Mutating a minibinder against a universal stress protein

The target is a universal stress protein from Chitinophagaceae.

Target sequence: MTNILVPTDFTAYSLMMAEQAMKNGNYEKCNIVLFHAFQPPVSPLDMLGAGHRDPSCELMSEPFRQACKQLKDSHGSRINKIIVRCMTGSTRSVFRNFVEANDIDLIYCPEDYYFKPVHDRSVDPQFLFKKCGVPVLKSGVRKTEPVYEQPFMPSFPMAAQ

Starting binder: MSEEFKRKKRRRRLRIGPFNIVVNEVVEEDKDTGETETSYSIRIYDVDDPDPDNYIELWLDEKSAKKFIKELKEKYGVEEQ

Predicted starting complex, target first:
């Protein structure tokens, strides 16, 4: 089982990246960890009393949840699960702890990755990926023939945005 | 994991109010400079929730982790072992 970390903006754009990550190698089966980092310190005590256990729940729209399910169902032979994991922290040492605790085997972050700050406290994760202890895959595809392909990603993320 | 760092880990368990808390401490030493940095992962379980997968997990630097535990102790009035 291969655990692949993919940065997410909670839109279809990040799910296109997750699909690219799964297809980029010959993984028998993989878990997709959709990752988002937030600025610290969030008042951590308030998270205990507010009813939400994970800050990412505020960003998980129903269209996004359905798109995750569709991606997983479309690739059920290769994707075991798609999960969202957030990190409240922006230091590389904290990220190395996250990588180890979640058994991350590799990170997929393409060279043309575009960071969209979807929350006031969203952190561009690219600095975290340096010296993180696992490979970072930045480019996909040099072995495919030039083929007339339609991009999967819509011109703009989900209409409900 | 990165070969540039030595990592030393310690786990502590404590009860603070209605919470069972697992604190994982990691001390990293940069092999080139000898500089150290301490960071934490903190899992928080509600003692009344029987689901072992229902927890809050926090990823904090040393300053933030110490502040978080201090604030919990002040609010719920329990001592760390």
């Amino acid at each position: 089982m291969t655990n692949i970390l993919v940065p997410t903006d909670f839109t279809a754009y990040s799910l296109m990246m997750a699909e690219q990550a799964m297809k980029n190698g010959n993984y028998e089966k993989c878990n997709i960890v959709l990752f988002h980092a937030f600025q610290p310190p969030v008042s951590p005590l308030d998270m205990l009393g507010a009813g939400h256990r994970d800050p990412s729940c505020e960003l998980m729209s129903e269209p996004f949840r359905q798109a995750c399910k569709q991606l997983k169902d479309s690739h059920g032979s290769r994707i075991n699960k798609i999960i969202v994991r957030c990190m409240t922290g922006s230091t590389r040492s904290v990220f190395r702890n996250f990588v180890e605790a979640n058994d991350i085997d590799l990170i997929y972050c393409p060279e043309d990755y575009y960071f969209k700050p979807v929350h006031d406290r969203s952190v561009d994760p690219q600095f975290l990926f340096k010296k993180c202890g696992v490979p970072v895959l930045k480019s996909g595809v040099r072995k495919t023939e030039p083929v007339y392909e339609q991009p999967f990603m819509p011109s703009f993320p989900m209409a409900a945005q | 994991m990165s070969e540039e760092f030595k990592r030393k880990k310690r786990r502590r368990r404590l009860r603070i109010g209605p919470f069972n808390i697992v604190v994982n401490e990691v001390v990293e030493e940069d092999k080139d400079t000898g500089e150290t940095e301490t960071s934490y992962s903190i899992r928080i379980y509600d003692v009344d929730d029987p689901d072992p997968d229902n927890y809050i997990e926090l990823w904090l630097d040393e300053k933030s982790a110490k502040k978080f535990i201090k604030e919990l102790k002040e609010k719920y009035g329990v001592e760390e072992q």

All structures and outcomes here are computed from models of the complex, not measured.

Trial 1 puts E37Y+N54R+E71L into the starting binder, our first reference, and is predicted to weaken binding. In the reference, binder E37 on strand 3 hydrogen-bonds to target S93, helix residue E71 rests against target L45, and loop residue N54 has no steady partner. The mutant cannot be placed reliably on the target, so there are no new contacts to read and no single mutation to blame.

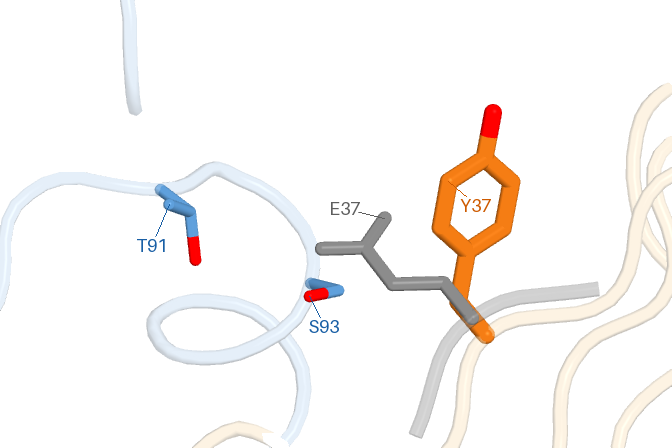
E37Y beside target T91 and S93, with the old side chain in gray, the new one in orange and target residues in blue. The close-ups each come from a single predicted structure, whose polar contacts are dashed; the discussion ignores those that don't recur across predictions.

Trial 2, S2A+I56V, is predicted to make no real difference. Binder position 2 has no lasting contact either way. On strand 4, I56 lies against target L48 and R53, whereas valine, one carbon smaller, only grazes target M47. That packing seems dispensable here, and the reference stays.

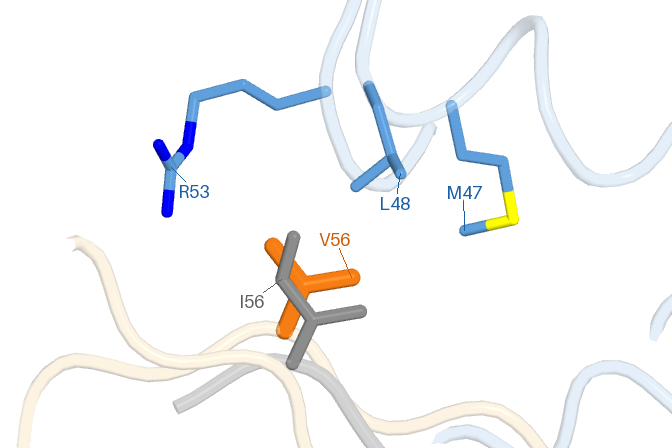
I56V with target M47, L48 and R53.

In trial 3, I56L is computed to be neutral and is not kept. Leucine only brushes target M47 and L48, while binder E71 gains a hydrogen bond to target S43. Position 56 appears to accept several aliphatic shapes.

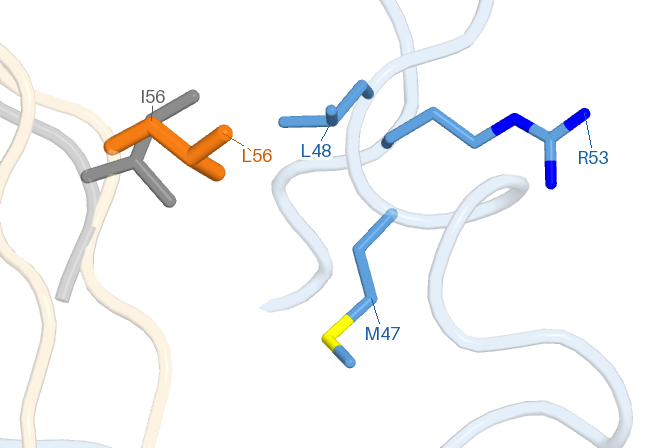
I56L with target M47, L48 and R53.

Trial 4, S39D+L60F, is inferior by the score. Binder S39 on strand 3 normally hydrogen-bonds to target N97, and L60 on strand 4 lightly touches target T88 and V94. A new charge or a larger ring could fit poorly here, but the mutant's placement is too uncertain to tell.

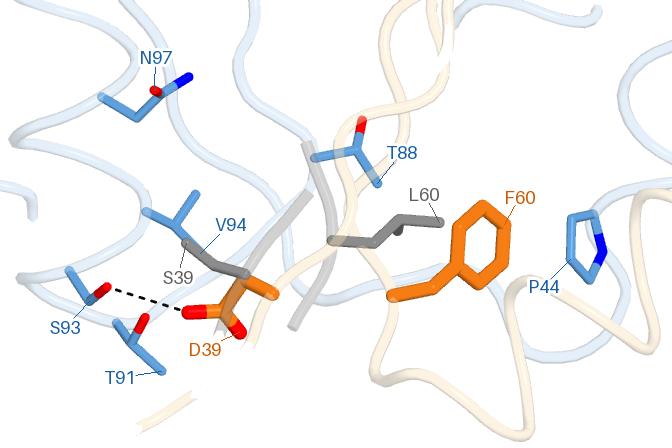
S39D+L60F among target T88, S93, V94 and N97.

Trial 5 makes W59F, which is predicted to strengthen binding greatly and becomes the reference. From strand 4, both rings lie against target M87, N97, F98 and A101, so the partners alone do not explain the gain. Perhaps the smaller ring seats better on this largely nonpolar patch. Elsewhere, binder K67 gains a hydrogen bond to the backbone of target V42.

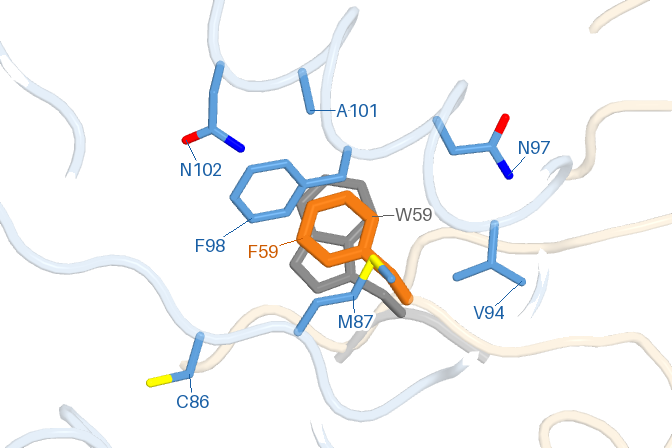
W59F with target M87, N97, F98 and A101.

Trial 6, E28P+F59I, is computed to be highly unfavorable, and no dependable binding arrangement emerges. Proline cannot make the salt bridge that binder E28 forms with target R96, and it may distort strand 2. Isoleucine removes the ring facing target F98. Either mutation could be responsible.

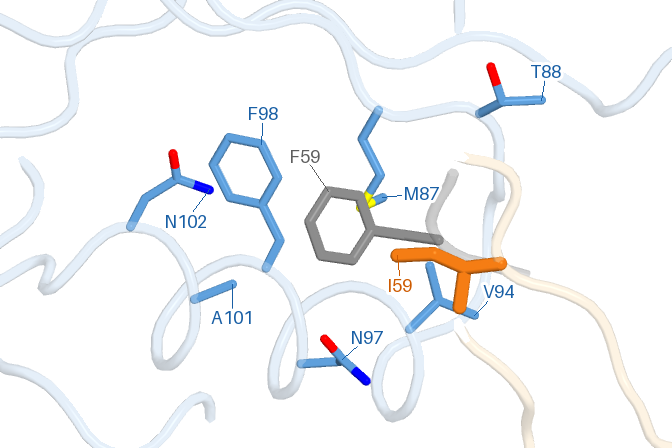
F59I with target M87, N97, F98 and A101.

In trial 7, F5A+S64L is predicted to be harmful. On the binder helix, L64 packs against target P40, P44 and M47, where serine only skimmed the prolines. However, alanine gives up the contact between F5 on strand 1 and target R96, and binder K67 loses its bond to target V42. The losses may outweigh the added packing, or leucine may itself be too bulky.

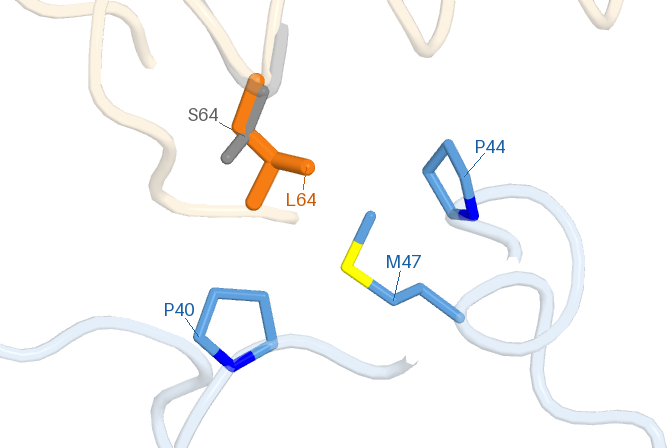
S64L with target P40, P44 and M47.

Trial 8, N54D+E71Y+L72F, comes out level by the score. Binder position 54 still has no steady partner. Y71 lies against target P44 and L45 but lacks glutamate's hydrogen bond to target S43, and binder position 72 switches from target L45 to L48. Binder F19 and I44 lose target L48 while polar contacts form elsewhere, so the changes may cancel.

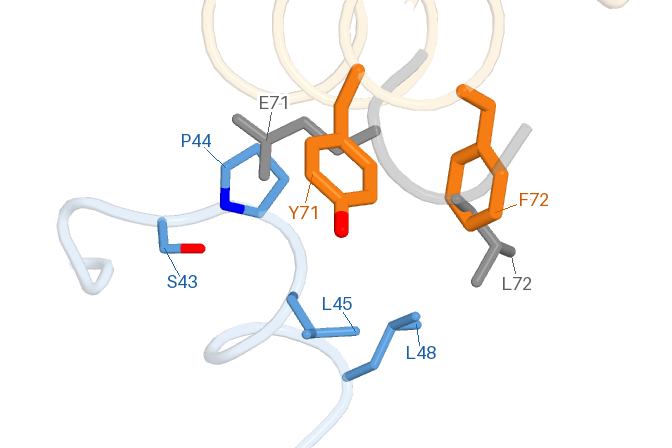
E71Y+L72F with target S43, P44, L45 and L48.

K75N, in trial 9, is predicted to be harmless but brings no gain, so the reference still carries only W59F. The long lysine on the binder helix leans on target L45, which asparagine hardly reaches. That contact may be minor, or offset by changes such as a new salt bridge from binder D53 to target K81.

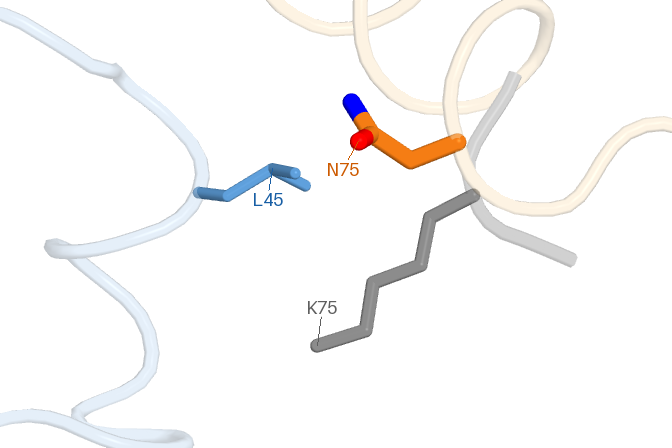
K75N beside target L45.

Trial 10 tests R7E, and binding is predicted to weaken sharply. Binder R7 on strand 1 forms a salt bridge with target E100 and a hydrogen bond with target N97, despite sitting near the positive target R96. Glutamate loses both and puts a negative charge beside E100, which probably explains the drop. Binder V26 also loses contact with target N97.

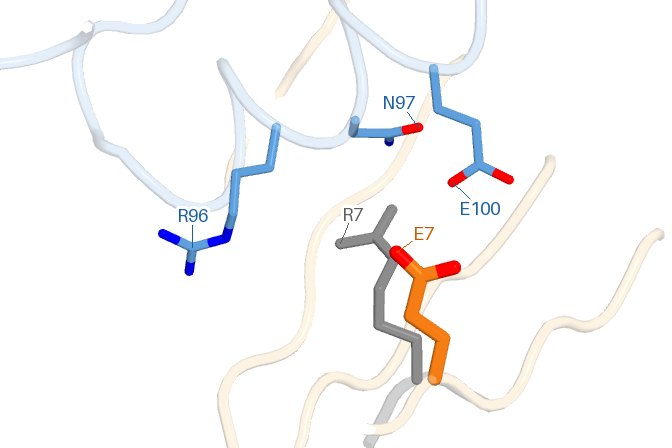
R7E with target R96, N97 and E100.

Trial 11, I56L+E57R+F68L, is superior by the score, and all three mutations enter the reference. Binder L56 adds target L48 to its contact with target R53, and R57 just reaches target A101, where glutamate had no stable contact. On the helix, L68 keeps target P44 and L45 but releases L48, while binder E71 gains a hydrogen bond to the backbone of target L45. I56L alone was neutral in the starting binder, which hints at the other two mutations without isolating either.

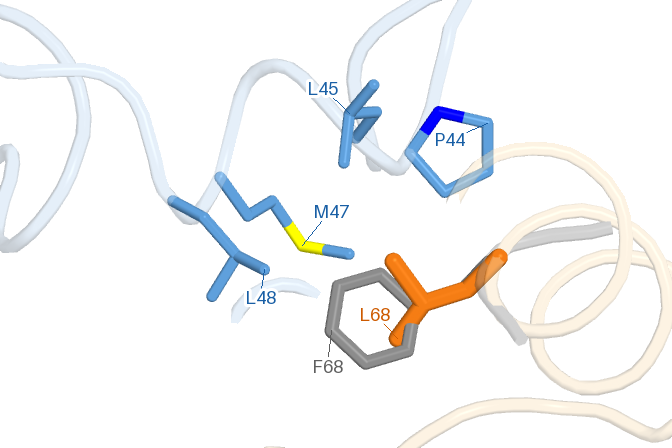
F68L with target P44, L45, M47 and L48.

In trial 12, S39A is computed to be very unfavorable. Alanine fits against target S93 and V94 but has no hydroxyl to bond with target N97. Binder R7 and V26 lose their contacts with N97 as well, suggesting that the serine supports a small network around that residue.

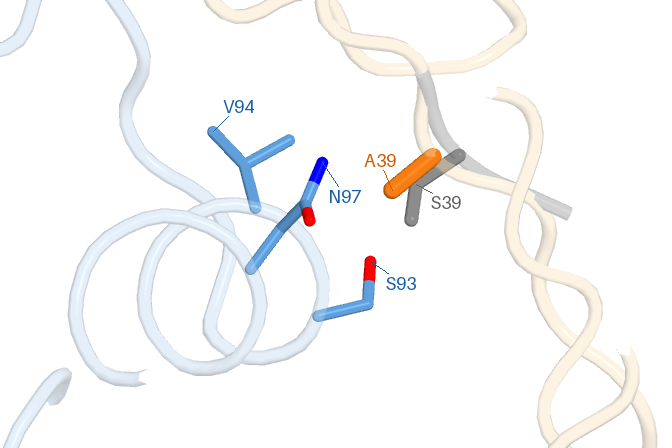
S39A with target S93, V94 and N97.

Trial 13 restores tryptophan with F59W and is far inferior by the score. The larger ring keeps target N97 and F98 but trades A101 for M87. Binder R7 loses its bond to target N97, and binder E4 comes away from target K131. Together with trial 5, this suggests that tryptophan is too large to sit well here.

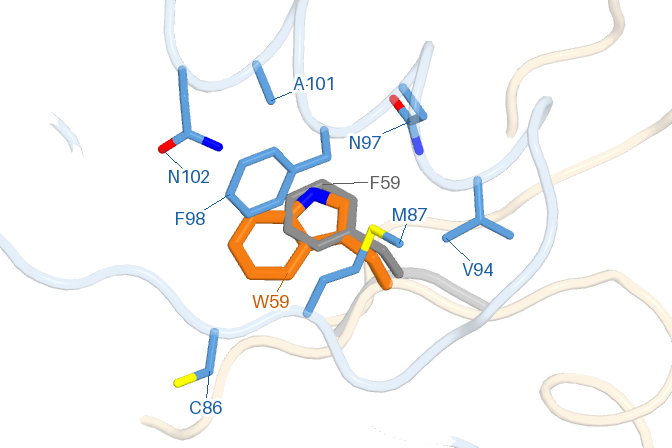
F59W with target M87, N97, F98 and A101.

Trial 14, E4L+S64T, is predicted to be helpful, and the reference takes both. In the binder's N-terminal loop, leucine lies against target K131 as glutamate did. Threonine, with its extra methyl group, turns a glancing touch on target P40 and P44 into firmer packing, and binder M1 gains contact with target R96. The share of each mutation is unknown.

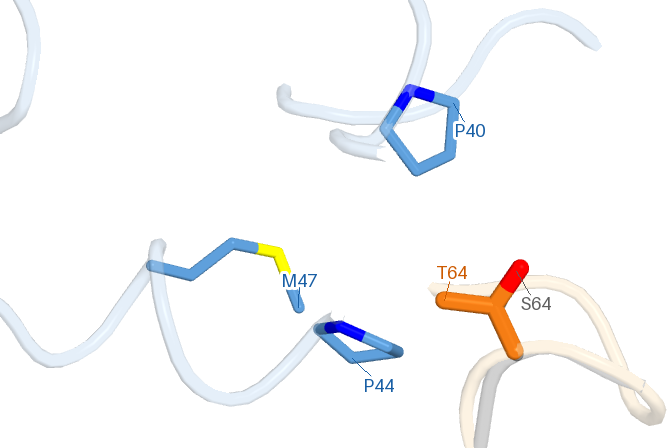
S64T with target P40, P44 and M47.

With E28W+F59I, trial 15 is predicted to weaken binding severely. Binder W28 spreads over target S93, R96 and N97 but gives up the salt bridge to R96, although binder E37 forms one instead. I59 contacts target V94 and N97 and loses F98 and A101. Binder R7 and V26 again let go of target N97. Both trials containing F59I also replace E28, so the two effects cannot be separated.

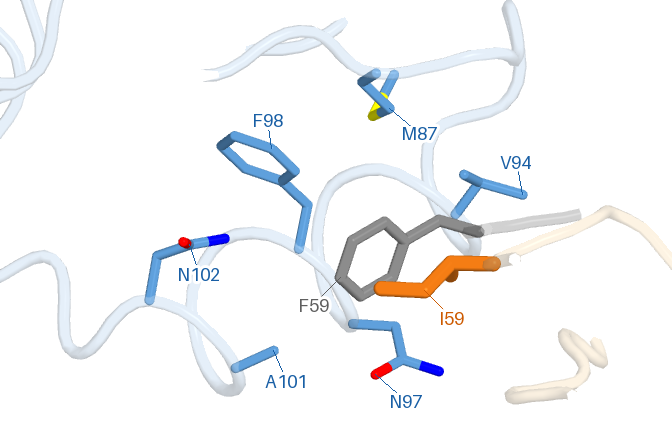
F59I with target V94, N97, F98 and A101.

Trial 16, L68W, is computed to be unfavorable. Tryptophan keeps target P44 and reaches P41, S43 and M47, but leaves L45. Binder T64 and K67 lose target P44, and binder L60 loses target M47. The big ring seems to make its contacts at its neighbors' expense.

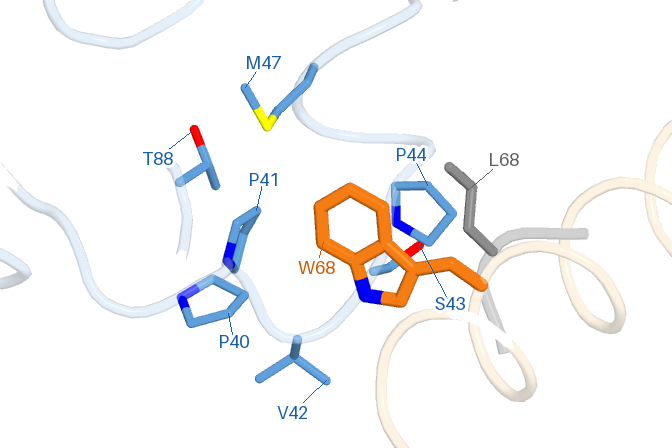
L68W with target P41, S43, P44 and M47.

The best design is therefore the reference from trial 14, carrying E4L+I56L+E57R+W59F+S64T+F68L. It is far superior to the start by the score, and its interface is predicted with confidence.

Final binder: MSELFKRKKRRRRLRIGPFNIVVNEVVEEDKDTGETETSYSIRIYDVDDPDPDNYLRLFLDEKTAKKLIKELKEKYGVEEQ

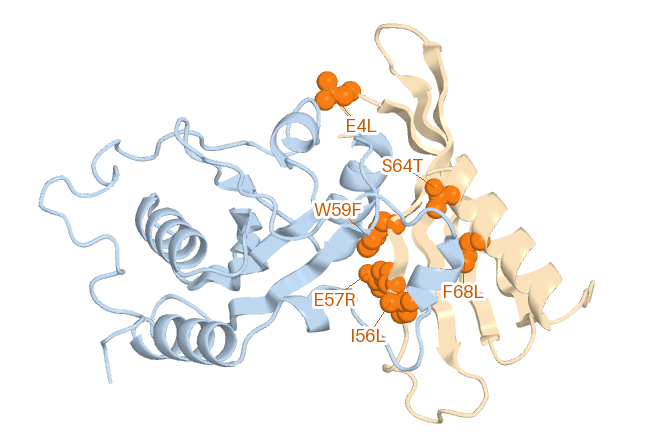
The whole final complex, with the target in pale blue, the binder in pale orange and side chains that differ from the start as orange spheres.

For this target, the predictions favor precise polar contacts along its helix around S93 to A101. The clearest needs on the binder are arginine at 7 for target N97 and E100, the serine hydroxyl at 39 for target N97, and phenylalanine at 59 against target N97, F98 and A101. Glutamate at binder position 28, paired with target R96, also looks worth keeping, though it was never changed alone.

Against the largely nonpolar target stretch from P40 to L48, the predictions favor moderate side chains, with threonine at binder position 64 and leucine at 68, although both arrived alongside other mutations. Binder positions 56 and 75 are more forgiving. The choices to avoid, by these predictions, are a negative charge at 7, loss of the hydroxyl at 39, and tryptophan at 59 or 68.